Substitutions in a nanobody against an XRE family regulator

A binder at this site had to cover nonpolar side chains while accommodating both basic residues on helices and an acidic loop. The target was an XRE family transcriptional regulator from an unclassified Streptomyces, possibly a single domain of it.

Target sequence: MQTQRETTAEARALRDTTEQSIAGIARFLQDTFSQRVVAFIAGIEDPKQVGKWCREQNAPRFDSEMRLRTAYQIFKFIESAENLHTARAWMIGMNPQLDDDSPLQAIASERYKEVMTAARAYLQGDL

Starting nanobody: EVQLVESGGGVVQPGGSLRLSCVASRITYKTYLMAWYRQTPGNQRDWLATIAQKGGKSYADSVKGRFTVSRDNAKNTVYLQMNSLRPEDTALYYCRDEFREYWGQGTLVTVSS

Predicted complex (target, then binder):
């Protein structure tokens, strides 16, 4: 059974992700991690492309956008229940539920359901 | 605590080659995104190459075609193969864990006659 806090936080993260522009998401992720990490999540070779997204000079392809939006959604989900530092640490750390991949690595591999399931499990254990 | 240790630097003539290594101090330390940088006196560290755990690579324009990044996950080691070296490649070379933001100590490469 999910707790009310976890369910509300998940709905809020989805709403925030839906309402935010892709440029805004790219800026947030770049500031939280780095331009090269965002390029990795998005599955692109040139980190300078991320800067162009942040400045609205172009936009990522659909598959890259989905990776970035998923990273943002998961981050906001953990952050709303914990804090920024915990969310960042969770996203980069080794996760046994993801075959020892980090959540960011799993998102870059488009393992979205697995990462969301891992995030829910994490928050249930802390609440 | 994990340390990144670079090795393989040295003095080489123009046109020569060197292979740098970066080893994580613990075999159980899993690296997801590793990069090579270099620094000359008075300048910021310049990104050169990045390699993901599953082998995806990217390069700065300044070294594309001359430098190759690779990794051996069983040895927890990342390599930088540097070919066709030029005097302007003289620098202190660092590896970095891009997720955890850990730097190695650096290894010096000098390209001179």
């Amino acid at each position: 059974m999910q707790t009310q806090r976890e369910t509300t936080a998940e709905a809020r993260a989805l709403r925030d992700t839906t309402e935010q522009s892709i440029a805004g998401i790219a800026r947030f992720l770049q500031d939280t991690f780095s331009q090269r990490v965002v390029a990795f999540i998005a599955g692109i070779e040139d980190p300078k492309q991320v800067g162009k997204w942040c400045r609205e000079q172009n936009a990522p392809r659909f598959d890259s956008e989905m990776r970035l939006r998923t990273a943002y959604q998961i981050f906001k989900f953990i952050e709303s229940a914990e804090n920024l530092h915990t969310a960042r640490a969770w996203m980069i750390g080794m996760n046994p539920q993801l075959d020892d991949d980090s959540p960011l690595q799993a998102i870059a591999s488009e393992r979205y359901k697995e990462v969301m399931t891992a995030a829910r499990a994490y928050l249930q254990g802390d609440l | 605590e994990v340390q990144l240790v670079e090795s393989g630097g040295g003095v080489v003539q123009p046109g020569g080659s060197l292979r740098l290594s970066c080893v994580a101090s613990r075999i159980t330390y899993k690296t997801y995104l590793m990069a090579w940088y270099r620094q000359t006196p008075g300048n910021q560290r310049d990104w050169l190459a990045t390699i993901a755990q599953k082998g995806g690579k990217s390069y700065a324009d300044s070294v594309k075609g001359r430098f190759t990044v690779s990794r051996d996950n069983a040895k927890n080691t990342v390599y930088l193969q540097m070919n066709s070296l030029r005097p302007e490649d003289t620098a202190l070379y660092y590896c970095r864990d891009e997720f955890r933001e850990y730097w190695g100590q650096g290894t010096l490469v000098t390209v001179s006659s």

All structures, and all gains or losses in binding, were computed rather than measured. Each trial altered the parent sequence, meaning the best nanobody so far, and only improvements were carried forward.

Trial 1. F99V shrank a CDR3 residue that lay against target V37, F40, I92 and L104. The substitution greatly weakened predicted binding. The pose shifted, and valine touched target F40, L104 and Q105 but lost V37 and I92, suggesting that it was too small to span this nonpolar patch.

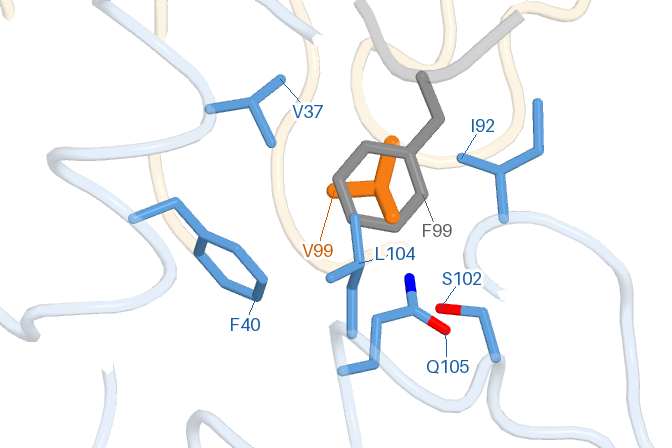
F99V near target V37, F40, I92 and L104, with the old side chain gray, the new one orange and target residues blue. In every panel, a dashed line is a polar contact in that particular model; the text counts only contacts that most of the models share.

Trial 2. F99M put a flexible side chain in place of the same ring on the target's nonpolar patch. Computed binding came out far weaker than for the parent sequence, and no reliable pose emerged. Hydrophobicity alone seemed insufficient without the ring's flat, rigid shape.

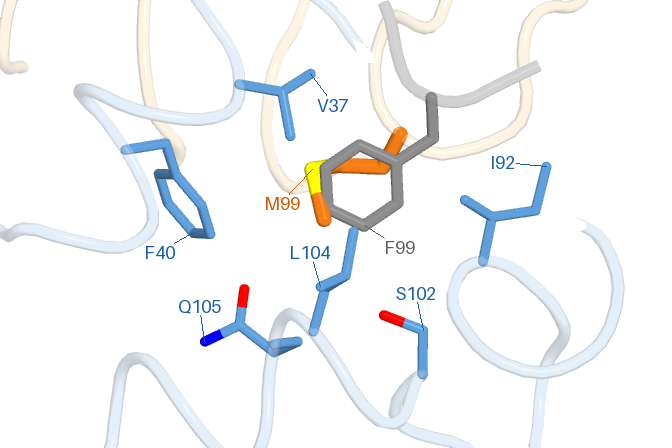
F99M beside target V37, F40, I92 and L104.

Trial 3. L33S in CDR1 was combined with Q53Y and S58V in CDR2. The leucine had rested on target V37 and F40, the glutamine had grazed target D101 and Q105, and the serine had hydrogen-bonded to the backbone of target E45. The variant was predicted to bind far worse, with an uncertain pose. Lost packing or a lost hydrogen bond could have been responsible, but neither was tested separately here.

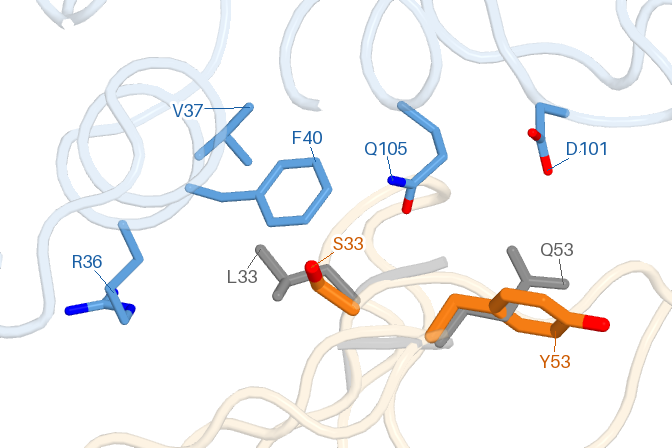
L33S and Q53Y, laid onto the parent's pose, near target V37, F40, D101 and Q105.

Trial 4. K54V removed a CDR2 lysine that formed a salt bridge with target D101, touched Q105 and sat near the target's like-charged R111. It sharply lowered predicted affinity and left no dependable pose. The salt bridge was probably worth more than any relief from repulsion.

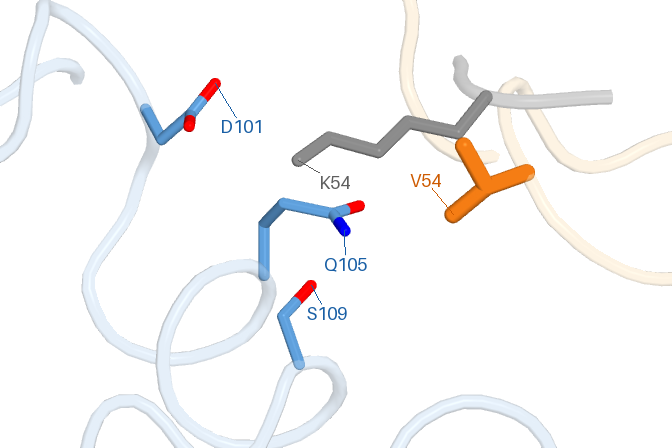
K54V beside target D101, Q105 and S109.

Trial 5. R96M neutralized a CDR3 arginine close to target R36. In the model, the nanobody appeared no better or worse at binding, so R96 stayed. Methionine made no lasting target contact, although binder E98 gained packing against target R36. The neighboring positive charges had apparently cost little.

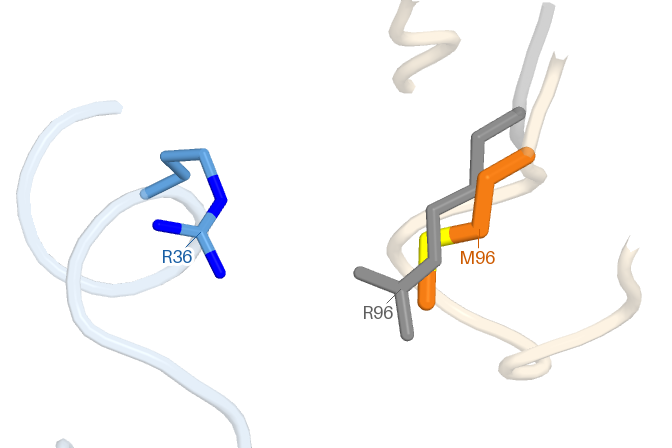
R96M beside target R36.

Trial 6. Y32T replaced a CDR1 tyrosine that touched target M94, D101, S102 and Q105 and hydrogen-bonded to the backbone of target D100. The complex was expected to form far less readily. No pose was convincing, and threonine may have surrendered these contacts without supplying a useful alternative.

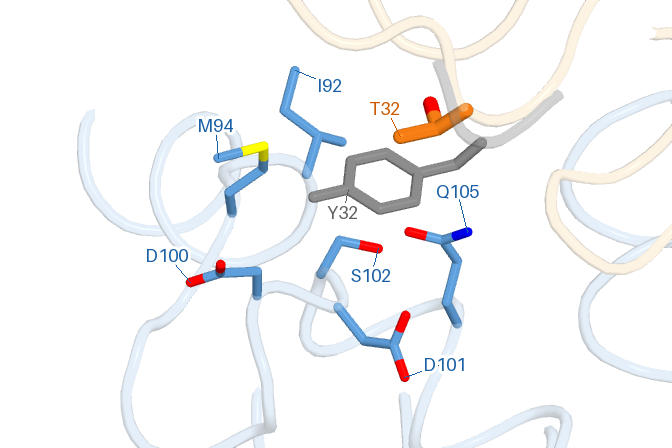
Y32T near target M94, D100, D101, S102 and Q105.

Trial 7. E98F exchanged the CDR3 glutamate that formed a salt bridge with target R36 for an aromatic residue. This severely weakened modelled binding and left the pose unresolved, plausibly because a bulky neutral ring could not replace the charge pair.

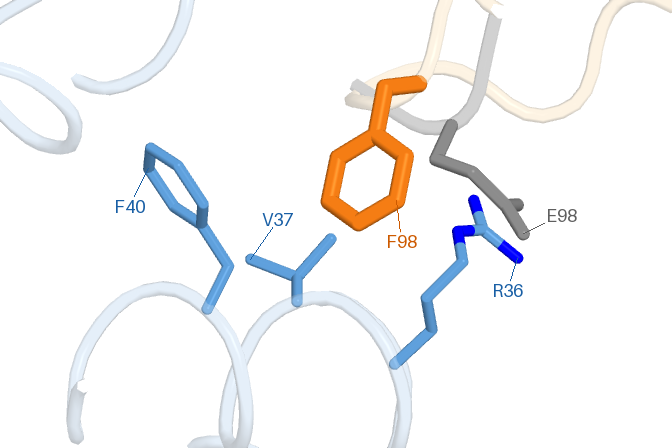
E98F beside target R36, V37 and F40.

Trial 8. L33I moved the branch point of the side chain resting on target V37 and F40. With it, predicted binding came out much weaker than for the parent sequence. There was no trustworthy pose to explain why, but the fit may have depended on leucine's exact shape.

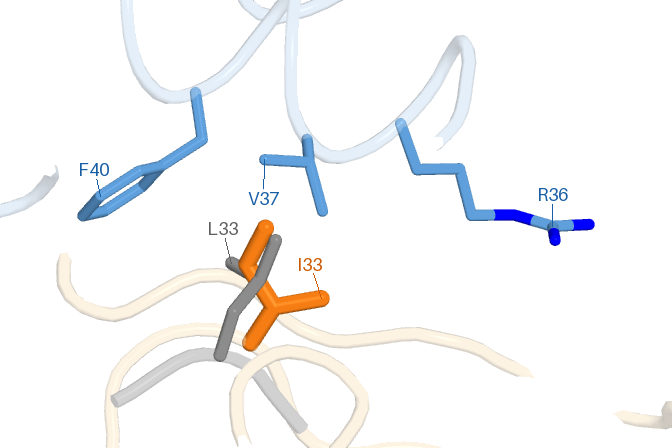
L33I beside target R36, V37 and F40.

Trial 9. Y32H, Q53T and R100M changed the tyrosine on the target's acidic loop, the glutamine grazing target D101 and Q105, and a CDR3 arginine that only brushed target I92. The modelled interface bound worse. Histidine touched target S102 and Q105 and hydrogen-bonded to the S102 backbone, threonine skimmed Q105, and methionine settled against I92. Losing the tyrosine's contacts with target M94, D100 and D101 may have outweighed these gains, though the three effects were inseparable.

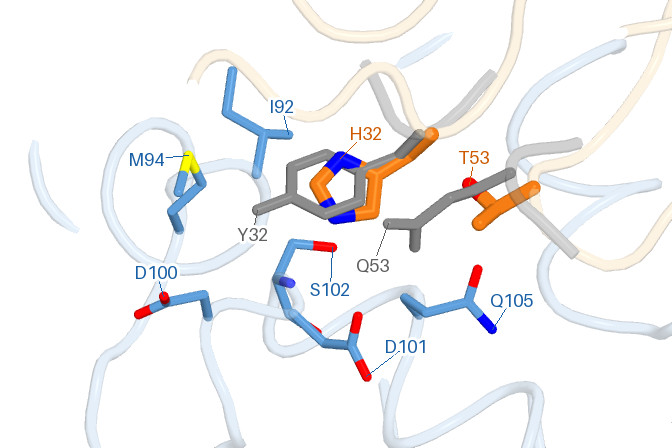
Y32H and Q53T near target M94, D100, D101, S102 and Q105.

Trial 10. K30R, Q53Y and K54R replaced a CDR1 lysine lying against target D100, the same lightly engaged glutamine, and the lysine paired with target D101. Together they raised predicted affinity, and all three entered the parent sequence. Binder R30 hydrogen-bonded to the backbones of target D99 and D100 and formed a salt bridge with D101. Binder R54 kept its own bridge, Y53 made no stable contact, and Y32 gained a hydrogen bond to the backbone of target S102. Arginine's several hydrogen-bond donors probably suited the acidic loop, but no single substitution could be credited.

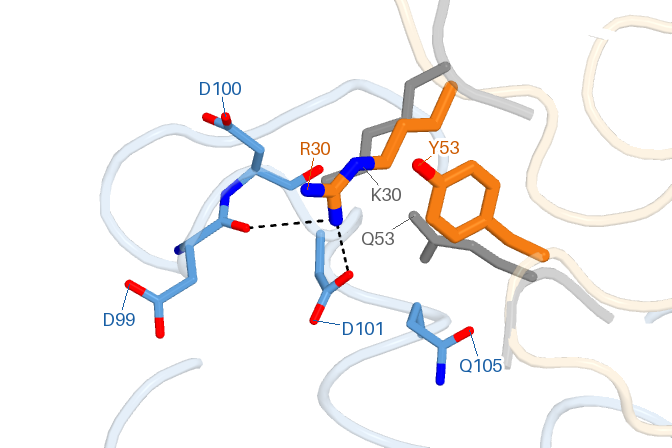
K30R and Q53Y near target D99, D100, D101 and Q105.

Trial 11. E98D shortened the acid paired with target R36 by one carbon. In the model, this left the nanobody far worse at binding, without a settled pose. Since the charge was preserved, reach or geometry probably mattered too.

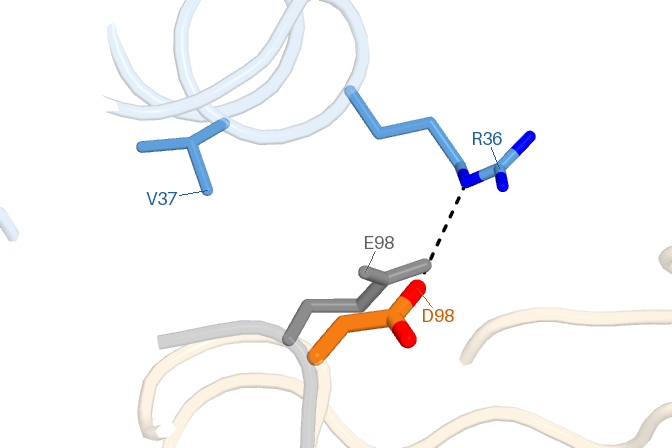
E98D beside target R36 and V37.

Trial 12. Y32D put a small acid in place of the tyrosine, which by then touched target D101 and S102 and hydrogen-bonded to the backbones of D100 and S102. The complex was predicted to form more readily, and D32 joined the parent sequence. Aspartate hydrogen-bonded to target S102, while binder R100 gained a hydrogen bond to the backbone of target I92. The ring was therefore dispensable in this background. Perhaps binder R30 and R54 helped accommodate an acid near the acidic loop, though the contacts did not fully explain the gain.

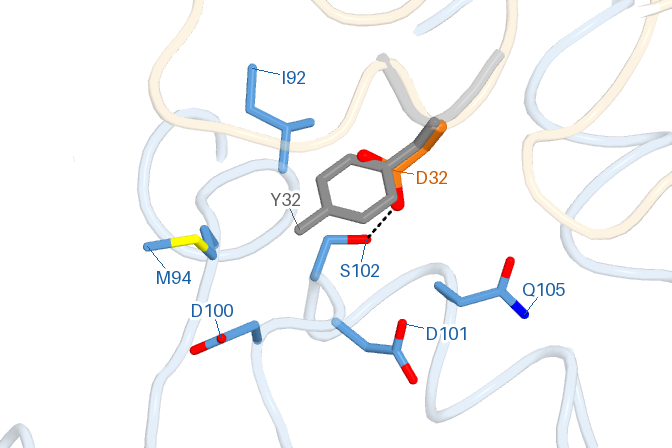
Y32D near target I92, D100, D101 and S102.

Trial 13. T31V, D32Y and R100F changed a CDR1 threonine with no persistent contact and the residues hydrogen-bonded to target S102 and I92, respectively. The combination greatly weakened computed binding and gave no reliable pose. Disturbing both bonds was a plausible cause, although the individual contributions remained unknown.

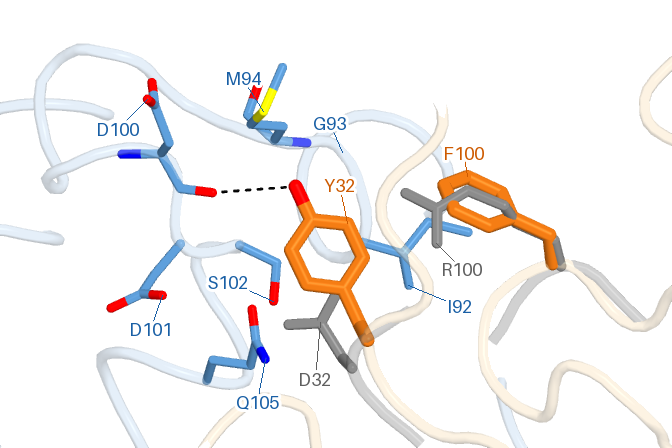
D32Y and R100F near target I92, G93, M94 and S102.

Trial 14. Y29Q replaced a CDR1 tyrosine that only brushed target M94. Predicted binding came out about equal to that of the parent sequence, which kept Y29. Glutamine made glancing contact with target I92, G93 and M94, consistent with a peripheral position.

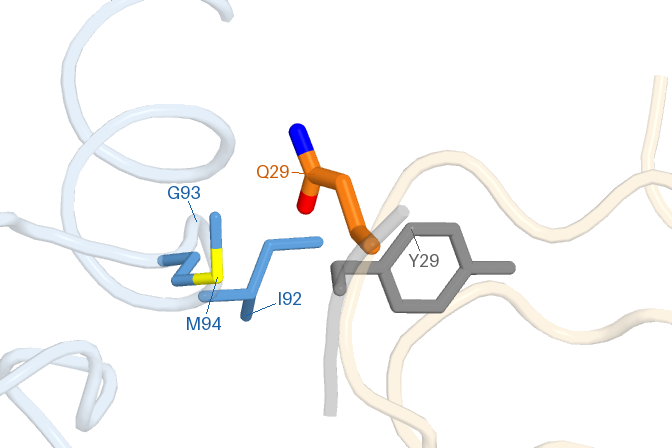
Y29Q beside target I92, G93 and M94.

Trial 15. E98I placed a branched nonpolar residue where glutamate had paired with target R36. The variant was predicted to bind far worse and could not be placed with confidence. Loss of the salt bridge was again the likely reason.

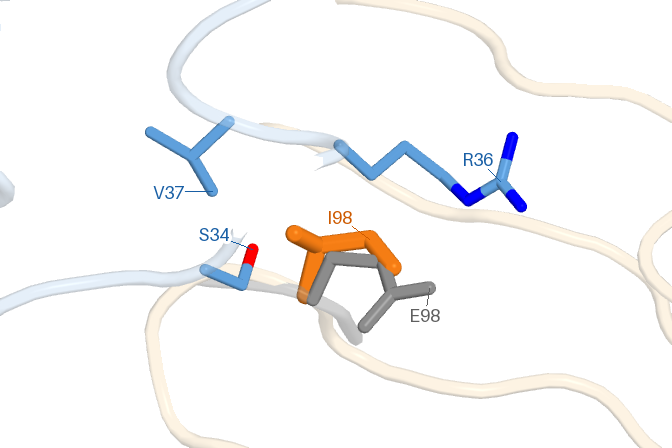
E98I beside target S34, R36 and V37.

Trial 16. R30T, E98Q and F99I altered the salt-bridge partners of target D101 and R36, along with the ring that covered the nonpolar patch. They lowered predicted affinity steeply. In a different pose, threonine had no stable contact, glutamine scarcely reached target Q105, and isoleucine touched only target F40. Several anchors had probably been lost at once.

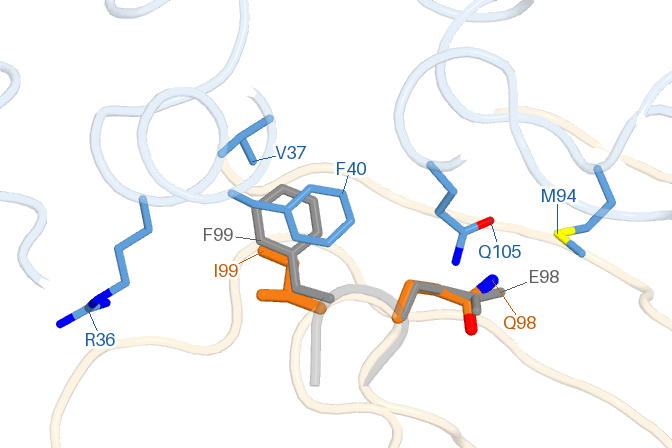
F99I and E98Q, with the old binder laid onto the new pose, near target R36, V37, F40 and Q105.

The best design came from trial 12 and carried K30R, Y32D, Q53Y and K54R. Its interface was modelled with confidence, and its predicted binding was far better than that of the starting nanobody.

Final nanobody: EVQLVESGGGVVQPGGSLRLSCVASRITYRTDLMAWYRQTPGNQRDWLATIAYRGGKSYADSVKGRFTVSRDNAKNTVYLQMNSLRPEDTALYYCRDEFREYWGQGTLVTVSS

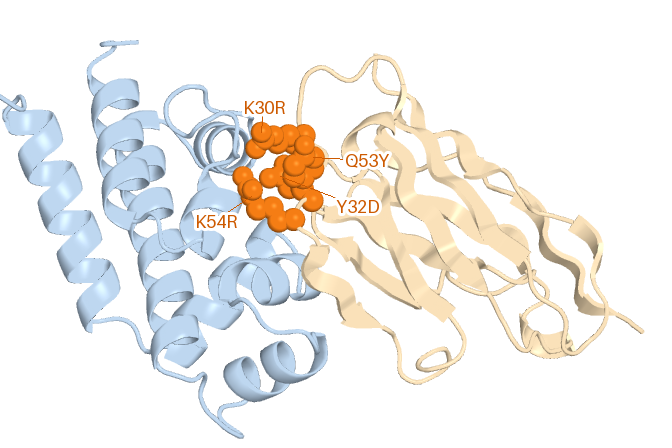
The final complex, with the target pale blue, the binder pale orange and side chains that differ from the start as orange spheres.

Against this target, the predictions favored closely fitted nonpolar side chains: binder L33 on target V37 and F40, and binder F99 spanning those residues plus I92 and L104. They also favored a full-length glutamate at binder position 98, facing target R36. Around the acidic loop, the preferred combination was binder R30 and R54 paired with target D101, and binder D32 hydrogen-bonded to target S102. Binder Y37 and W47 contacted target R36, and binder D61 and E101 formed salt bridges with target K48 and R88, respectively, but their importance went untested.

Binder positions 29 and 96 tolerated the one substitution tried at each. The predictions disfavored replacing the charges at binder positions 54 and 98 with nonpolar residues, as well as seemingly mild changes of shape or length such as L33I, E98D and F99M.